# Side-chain swaps in a nanobody against NXNL2

The starting design is a 126-residue nanobody with no reliably predicted position on its target, human nucleoredoxin-like protein 2 (NXNL2). All structures and binding changes here are computed, and none is measured at the bench.

Target sequence: MVDILGERHLVTCKGATVEAEAALQNKVVALYFAAARCAPSRDFTPLLCDFYTALVAEARRPAPFEVVFVSADGSSQEMLDFMRELHGAWLALPFHDPYRHELRKRYNVTAIPKLVIVKQNGEVITNKGRKQIRERGLACFQDWVEAADIFQNFSV

Starting binder: QLQLVESGGGLVQPGGSLRLSCEASGFTFSDYAMGWYRQAPGKQRELVAYITSGGSTNYADSVKGRFTISRDNAKNTVYLQMNSLRPEDTAIYYCAAGEYTIEWDSGSYEVTYDYWGKGTPVTVSS

The predicted pose of the binder on its target:
């Protein structure tokens, strides 16, 4: 994860700051590009929340999975309200971190919502995470964790 | 995988009506935008209508006021009610399912259709 987020900090929906490396180490990472006023983002976010909750928040043995929201919102307040209203208990790049735009460019994100699943080194496992979750549900995570070469017991 | 099967096409006289159906199988399609496209012989496939997962609709100018798209998420089915049919409506009609997105810079809606039915022919002639 150091290759793409390095020494950066991430935020929770409550405004707490966490170090990206510590939060993301040894996990499959989903980069979630979305915005509050984007209708398809609002339609997909609850499905992603259910997916995350089943794998991580309500699992007996949480899966090695984390979501990093990369906001396309127009203001810090819109971003925060969106996270509080619809998001799961995952993380985000701070609104004022210009690295949001570097990630957009790196992964060639021209339209939202977009869910890009990456390895620890930033290599793309799939840029069709939204489609895979919709079509296969929780089963798609097994493919992602295998592609990431993460060998950890979890309940799903 | 999601599969789409159209039905309801056929031969009809000008001024007549047809109702096309497209049944999806494989999983709940409530998160998909659903569309109807048509292709007349020798022409490019063109959008007729689409309906978003939230129920918002859009129509080609040539069919506004005559065609109505609707969806029944409980039956995984999208419909196209075609009224006041004209000879120029003659085409093969395809059901499509895909993701709609908002282009980051412009705010424009984009739809990427990943799944297509085999089509149902509609002929409007006297």
């Amino acid at each position: 994860m150091v290759d793409i987020l390095g020494e950066r900090h991430l935020v929770t929906c409550k405004g707490a700051t966490v170090e990206a490396e510590a939060a993301l180490q040894n996990k499959v990472v989903a980069l979630y590009f979305a915005a509050a006023r984007c209708a398809p983002s609002r339609d997909f976010t609850p499905l992603l929340c259910d997916f995350y909750t089943a794998l991580v928040a309500e699992a007996r043995r949480p899966a090695p999975f984390e979501v990093v929201f990369v906001s396309a919102d127009g203001s810090s307040q819109e971003m925060l309200d969106f996270m509080r209203e619809l998001h799961g208990a995952w993380l985000a790049l701070p609104f004022h971190d210009p690295y949001r735009h570097e990630l957009r460019k790196r992964y060639n994100v021209t339209a939202i919502p977009k869910l890009v699943i990456v390895k620890q080194n930033g290599e793309v496992i799939t840029n069709k995470g939204r489609k895979q979750i919709r079509e296969r549900g929780l089963a798609c995570f097994q493919d992602w964790v295998e592609a990431a070469d993460i060998f950890q017991n979890f309940s799903v | 995988q999601l599969q789409l099967v159209e039905s309801g096409g056929g031969l009809v006289q000008p001024g007549g009506s047809l109702r096309l159906s497209c049944e999806a199988s494989g999983f709940t399609f409530s998160d998909y935008a659903m569309g109807w496209y048509r292709q007349a012989p020798g022409k490019q496939r063109e959008l007729v209508a689409y309906i978003t997962s939230g129920g918002s609709t859009n129509y080609a100018d040539s069919v506004k006021g005559r065609f109505t798209i609707s969806r029944d998420n409980a039956k995984n089915t999208v419909y196209l009610q075609m009224n006041s049919l004209r000879p120029e409506d003659t085409a093969i009609y395809y059901c499509a399912a895909g993701e709609y997105t908002i282009e980051w810079d412009s705010g424009s809606y984009e739809v990427t259709y990943d799944y297509w039915g085999k089509g149902t022919p509609v002929t409007v002639s006297s």

Numbering runs sequentially along each chain, not by an antibody scheme. Each mutant is compared with the parent sequence, meaning the best design so far.

## CDR1, CDR2 and the tip of CDR3

Following T28D and Y50F, the binder is predicted to bind more tightly. It now takes a defined position, with D28 in CDR1 grazing target R134 and F50 in CDR2 making no lasting contact. Such sparse contacts do not explain the gain. Both swaps enter the parent sequence.

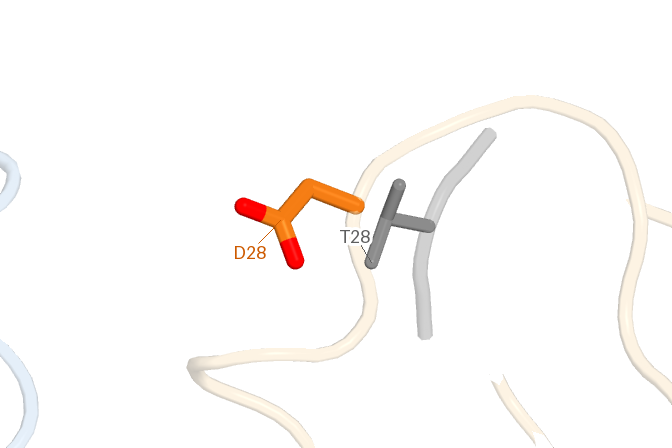
T28D, with the old side chain gray and the new one orange; target residues, blue in the close-ups, are too distant to draw here. Throughout, dashed lines are the polar contacts of just the one model drawn; the description keeps to bonds found in a majority of the models.

Predicted affinity after D28T and W104Y is improved. The restored T28 hydrogen-bonds to the backbone of target R134. In CDR3, Y104 keeps the tryptophan's packing against target A72 and R104 and its backbone hydrogen bond to target T110, while trading packing on I112 for T110. Binder D114 also gains a salt bridge to target R134. Both swaps are kept, though their effects cannot be separated.

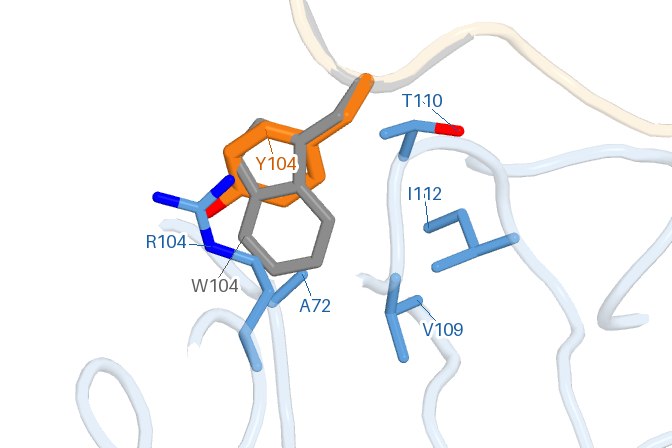
W104Y beside target A72, R104, V109, T110 and I112.

The Y104W, T112Y mutant is expected to bind much less strongly. No dependable placement emerges, so there are no new contacts to compare. Binder T112 has no stable partner in the parent sequence, and tryptophan at 104 has already docked. The bulky Y112 may therefore disturb the loop, but this is not isolated. Neither swap is kept.

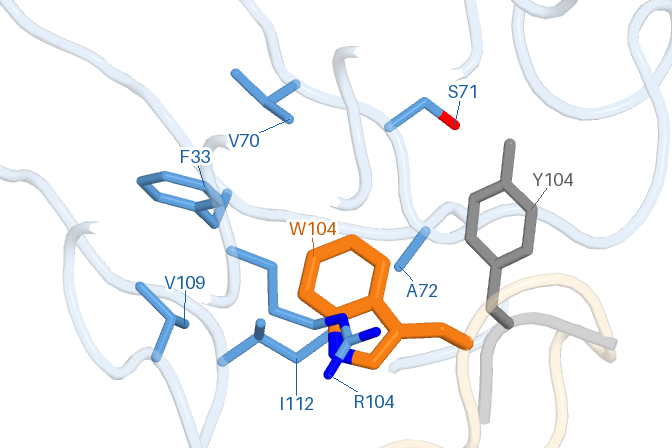
Y104W, with the old binder laid onto the new pose, near target F33, A72, R104, V109 and I112.

## CDR3 along target residues 109 to 113

With T101S, the binder is predicted to bind far more tightly. Threonine rests against target A111 and I112. Serine keeps the A111 contact, leaves I112 and hydrogen-bonds to target R130, while binder Y32 gains packing against target E135. Removing the methyl group may free the hydroxyl to reach the arginine. S101 carries forward.

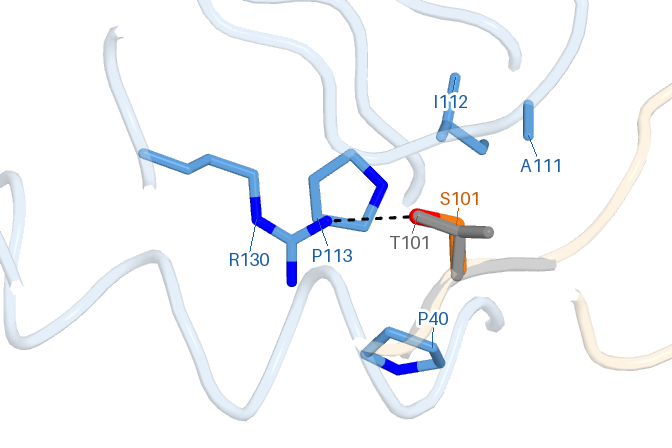
T101S among target P40, A111, I112, P113 and R130.

Modelled affinity after S101T, E103V and Y104W is sharply reduced. T101 exchanges the bond to target R130 for packing on I112. V103, like the glutamate, only brushes target T110 and A111, and W104 occupies much the same site as the tyrosine. Binder E99 gains a bond to the backbone of target K131, but Y32 and Y100 lose their packing on target E135 and D43, respectively. These losses may contribute, and the parent sequence stands.

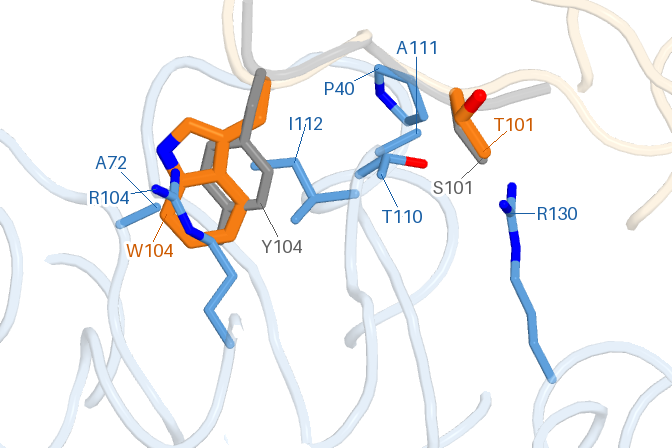
Y104W and S101T with target A72, R104, T110, A111, I112 and R130.

The Y104Q, E110Y, D114N mutant is computed to bind much more weakly. It docks differently: Q104 makes hydrogen bonds to target R104, N108 and V109, giving up the ring's packing and the backbone pairing with target T110. Binder position 110 loses its light touch on target A111, and N114 loses the aspartate's salt bridges to target K131 and R134. The new polar contacts seem a poor substitute for aromatic packing and charge pairing. All three swaps are dropped.

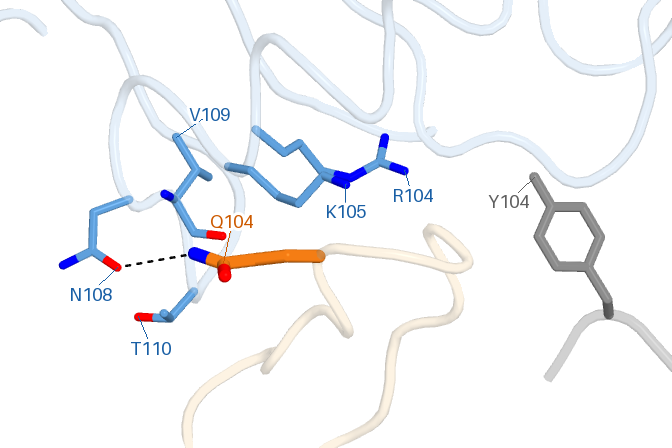
Y104Q, with the old binder laid onto the new pose, beside target R104, K105, N108, V109 and T110.

Following S101T, E103Q and Y104W, tighter binding is predicted. T101 again lies against target A111 and I112, W104 extends its packing to target F33, and Q103 only skims target T110 and A111. Over in CDR1, binder D31 gains packing on target F44 and salt bridges to R130 and R134, although binder Y100 and Y109 lose contact with target D43 and P40.

This mutant differs from the earlier valine mutant only at 103, so glutamine accounts for the gap between them. With so little direct contact, it may act through how the loop sits. All three swaps join the parent sequence.

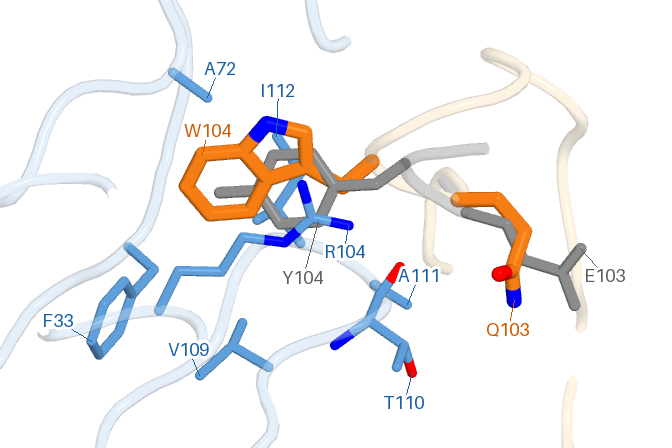
Y104W and E103Q with target F33, A72, R104, T110, A111 and I112.

Computed affinity after S53T and Q103E is greatly reduced. T53 hydrogen-bonds to target D43, which the serine hardly reaches, and E103 stays at the edge of target T110 and A111. Binder Y100, Y109 and D114 gain contacts, but D31 loses its hold on target F44, R130 and R134. That loss plausibly outweighs the gains, and the mutant is set aside.

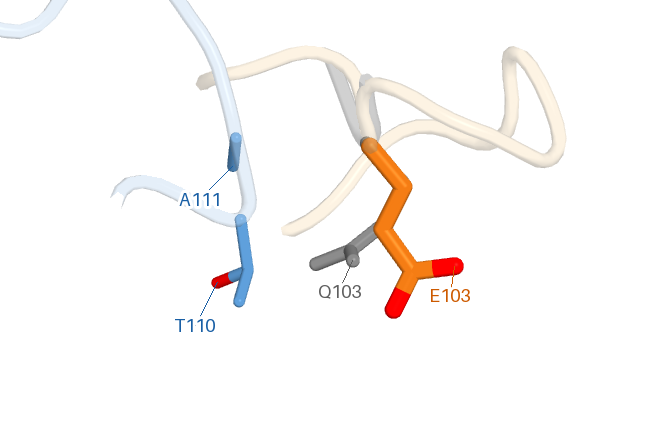
Q103E next to target T110 and A111.

The T101S, Q103E mutant is expected to bind less strongly. S101 recovers its bond to target R130 and binder Y100 re-engages target D43, yet D31 loses the same contacts again. Since serine is favored earlier, suspicion falls on E103, though the serine's benefit may depend on its neighbors. The parent sequence keeps T101 and Q103.

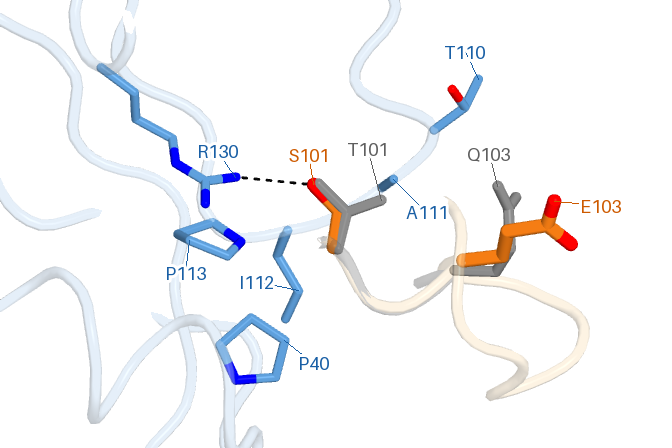
T101S and Q103E near target P40, T110, A111, I112 and R130.

## The charged faces of the target's helices

With D114V, the binder is predicted to bind far less tightly. The aspartate forms a salt bridge with target K131, despite lying near the negative target E135. Valine cannot pair with a charge, and the complex no longer has a credible arrangement. The acid appears to be worth more than any repulsion it suffers, so D114 stays.

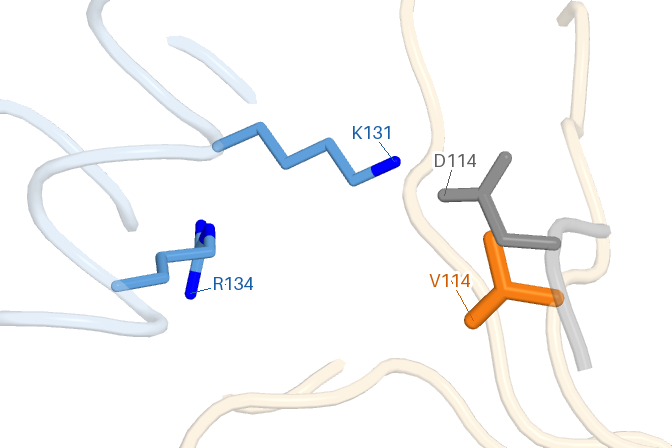
D114V beside target K131 and R134.

Predicted affinity after S30R and S53Y is improved. S30 only grazes target L47 and R134, whereas R30 lies against L47 and forms a salt bridge with target D50. Arginine suits this spot, offering a hydrocarbon stem to the leucine and a positive tip to the acid. Y53 remains marginal at target D43, while binder Y100 regains packing and a hydrogen bond there. The contacts point to R30, but it is not tested alone. Both swaps carry forward.

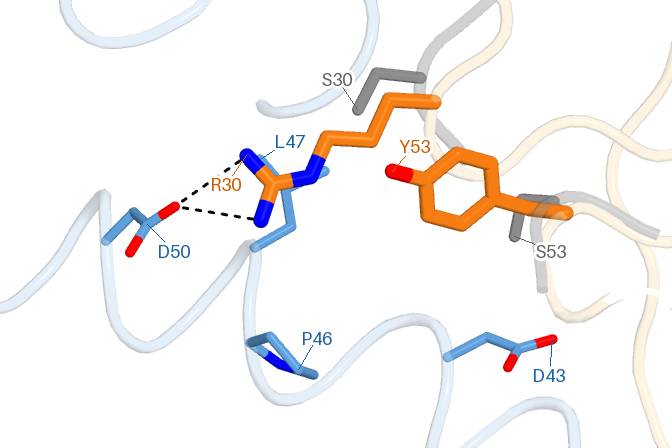
S30R and S53Y facing target D43, P46, L47 and D50.

The R30S, Y53R, Q103E mutant is modelled as binding much less strongly. S30 loses target L47 and D50, and with E103 present, binder D31 again gives up its salt bridges and its packing on target F44. New links, including R53 to the backbone of target D43 and binder D105 to target R104, apparently cannot compensate. The parent sequence is unchanged.

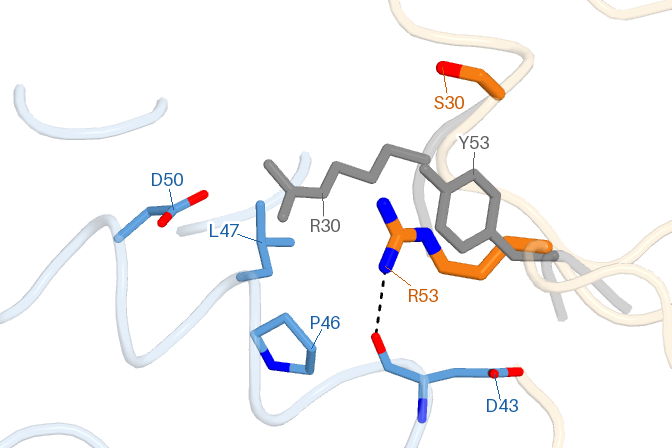
R30S and Y53R with target D43, P46, L47 and D50.

Following R30S, Y53S and Q103T, much weaker binding is predicted. S53 hydrogen-bonds to target D43, and T103 is as peripheral as the glutamine. Binder D31 keeps its contacts this time, leaving the arginine's grip on target L47 and D50 as the visible loss. This supports a role for R30 without excluding the other swaps, and none is kept.

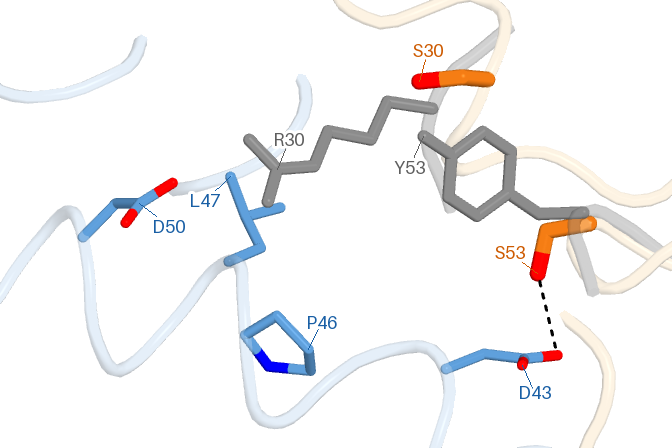
R30S and Y53S alongside target D43, P46, L47 and D50.

Modelled affinity after Y32H and Y100W is sharply reduced. H32 still rests on target R134, but hydrogen-bonds to it instead of target E135. W100 retains the tyrosine's contacts with target P40, D43 and R130 and adds A39. Binder G54 loses its backbone bond to target D43, while binder Y53, D105 and D114 gain contacts. This mixed picture does not readily explain so large a drop. Both tyrosines stay.

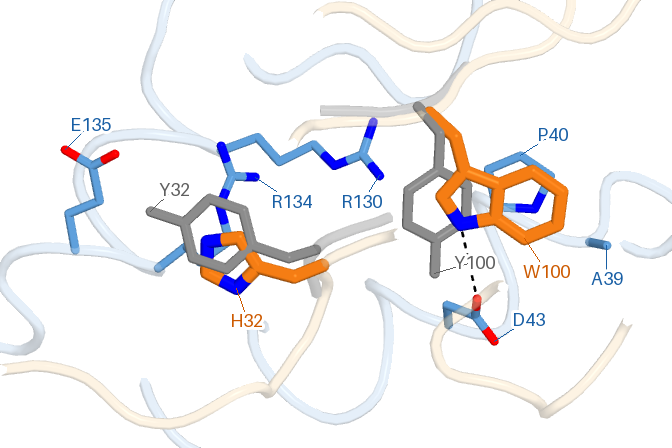
Y100W and Y32H among target A39, P40, D43, R130, R134 and E135.

The R30S, Y53M, Q103E mutant is expected to bind far less strongly. M53 packs against target D43, but S30 leaves target L47 and D50 unengaged, and binder D31 once more loses target F44, R130 and R134. Closer contact at 53 does not seem to replace these CDR1 interactions, and the swaps are discarded.

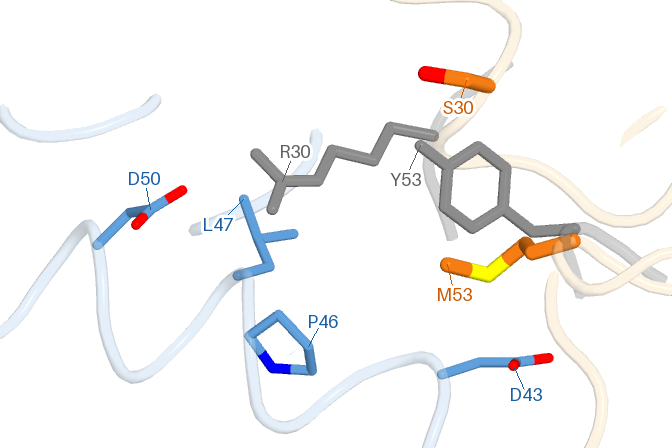
R30S and Y53M near target D43, P46, L47 and D50.

## The whole interface

The best design overall is the parent sequence formed by adding S30R and S53Y. It differs from the start by S30R, Y50F, S53Y and E103Q, has a confidently modelled interface, and is predicted to bind far more tightly.

Final binder: QLQLVESGGGLVQPGGSLRLSCEASGFTFRDYAMGWYRQAPGKQRELVAFITYGGSTNYADSVKGRFTISRDNAKNTVYLQMNSLRPEDTAIYYCAAGEYTIQWDSGSYEVTYDYWGKGTPVTVSS

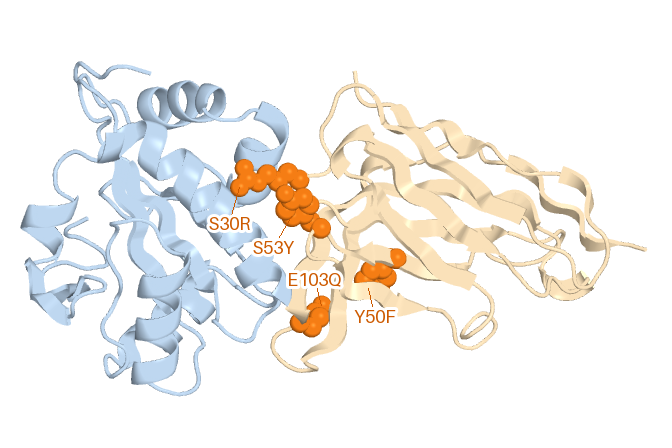
The final complex, with the target pale blue, the binder pale orange and side chains that differ from the start as orange spheres.

Along the target's helices, the predictions favor complementary charge: arginine at binder 30 for target L47 and D50, and acids at binder 31, 99 and 114 for the basic patch of target R130, K131 and R134. Binder Y32 and Y115 hydrogen-bond to target E135, and binder Y100 covers target P40 and D43.

Along the target's loops, they favor backbone pairing supported by hydrophobic packing. Binder I102 pairs with target I112, and an aromatic residue at binder 104, tryptophan or tyrosine, pairs with target T110 while resting on A72 and R104. Binder 101 suits a small hydroxyl side chain, serine or threonine depending on context, and 103 suits glutamine despite its slight contact.

The predictions argue against valine or glutamate at binder 103 and against removing the acid at 114. On the evidence of combined swaps only, they also disfavor losing R30, losing the ring at 104, adding bulk at 112, and replacing Y32 and Y100 together.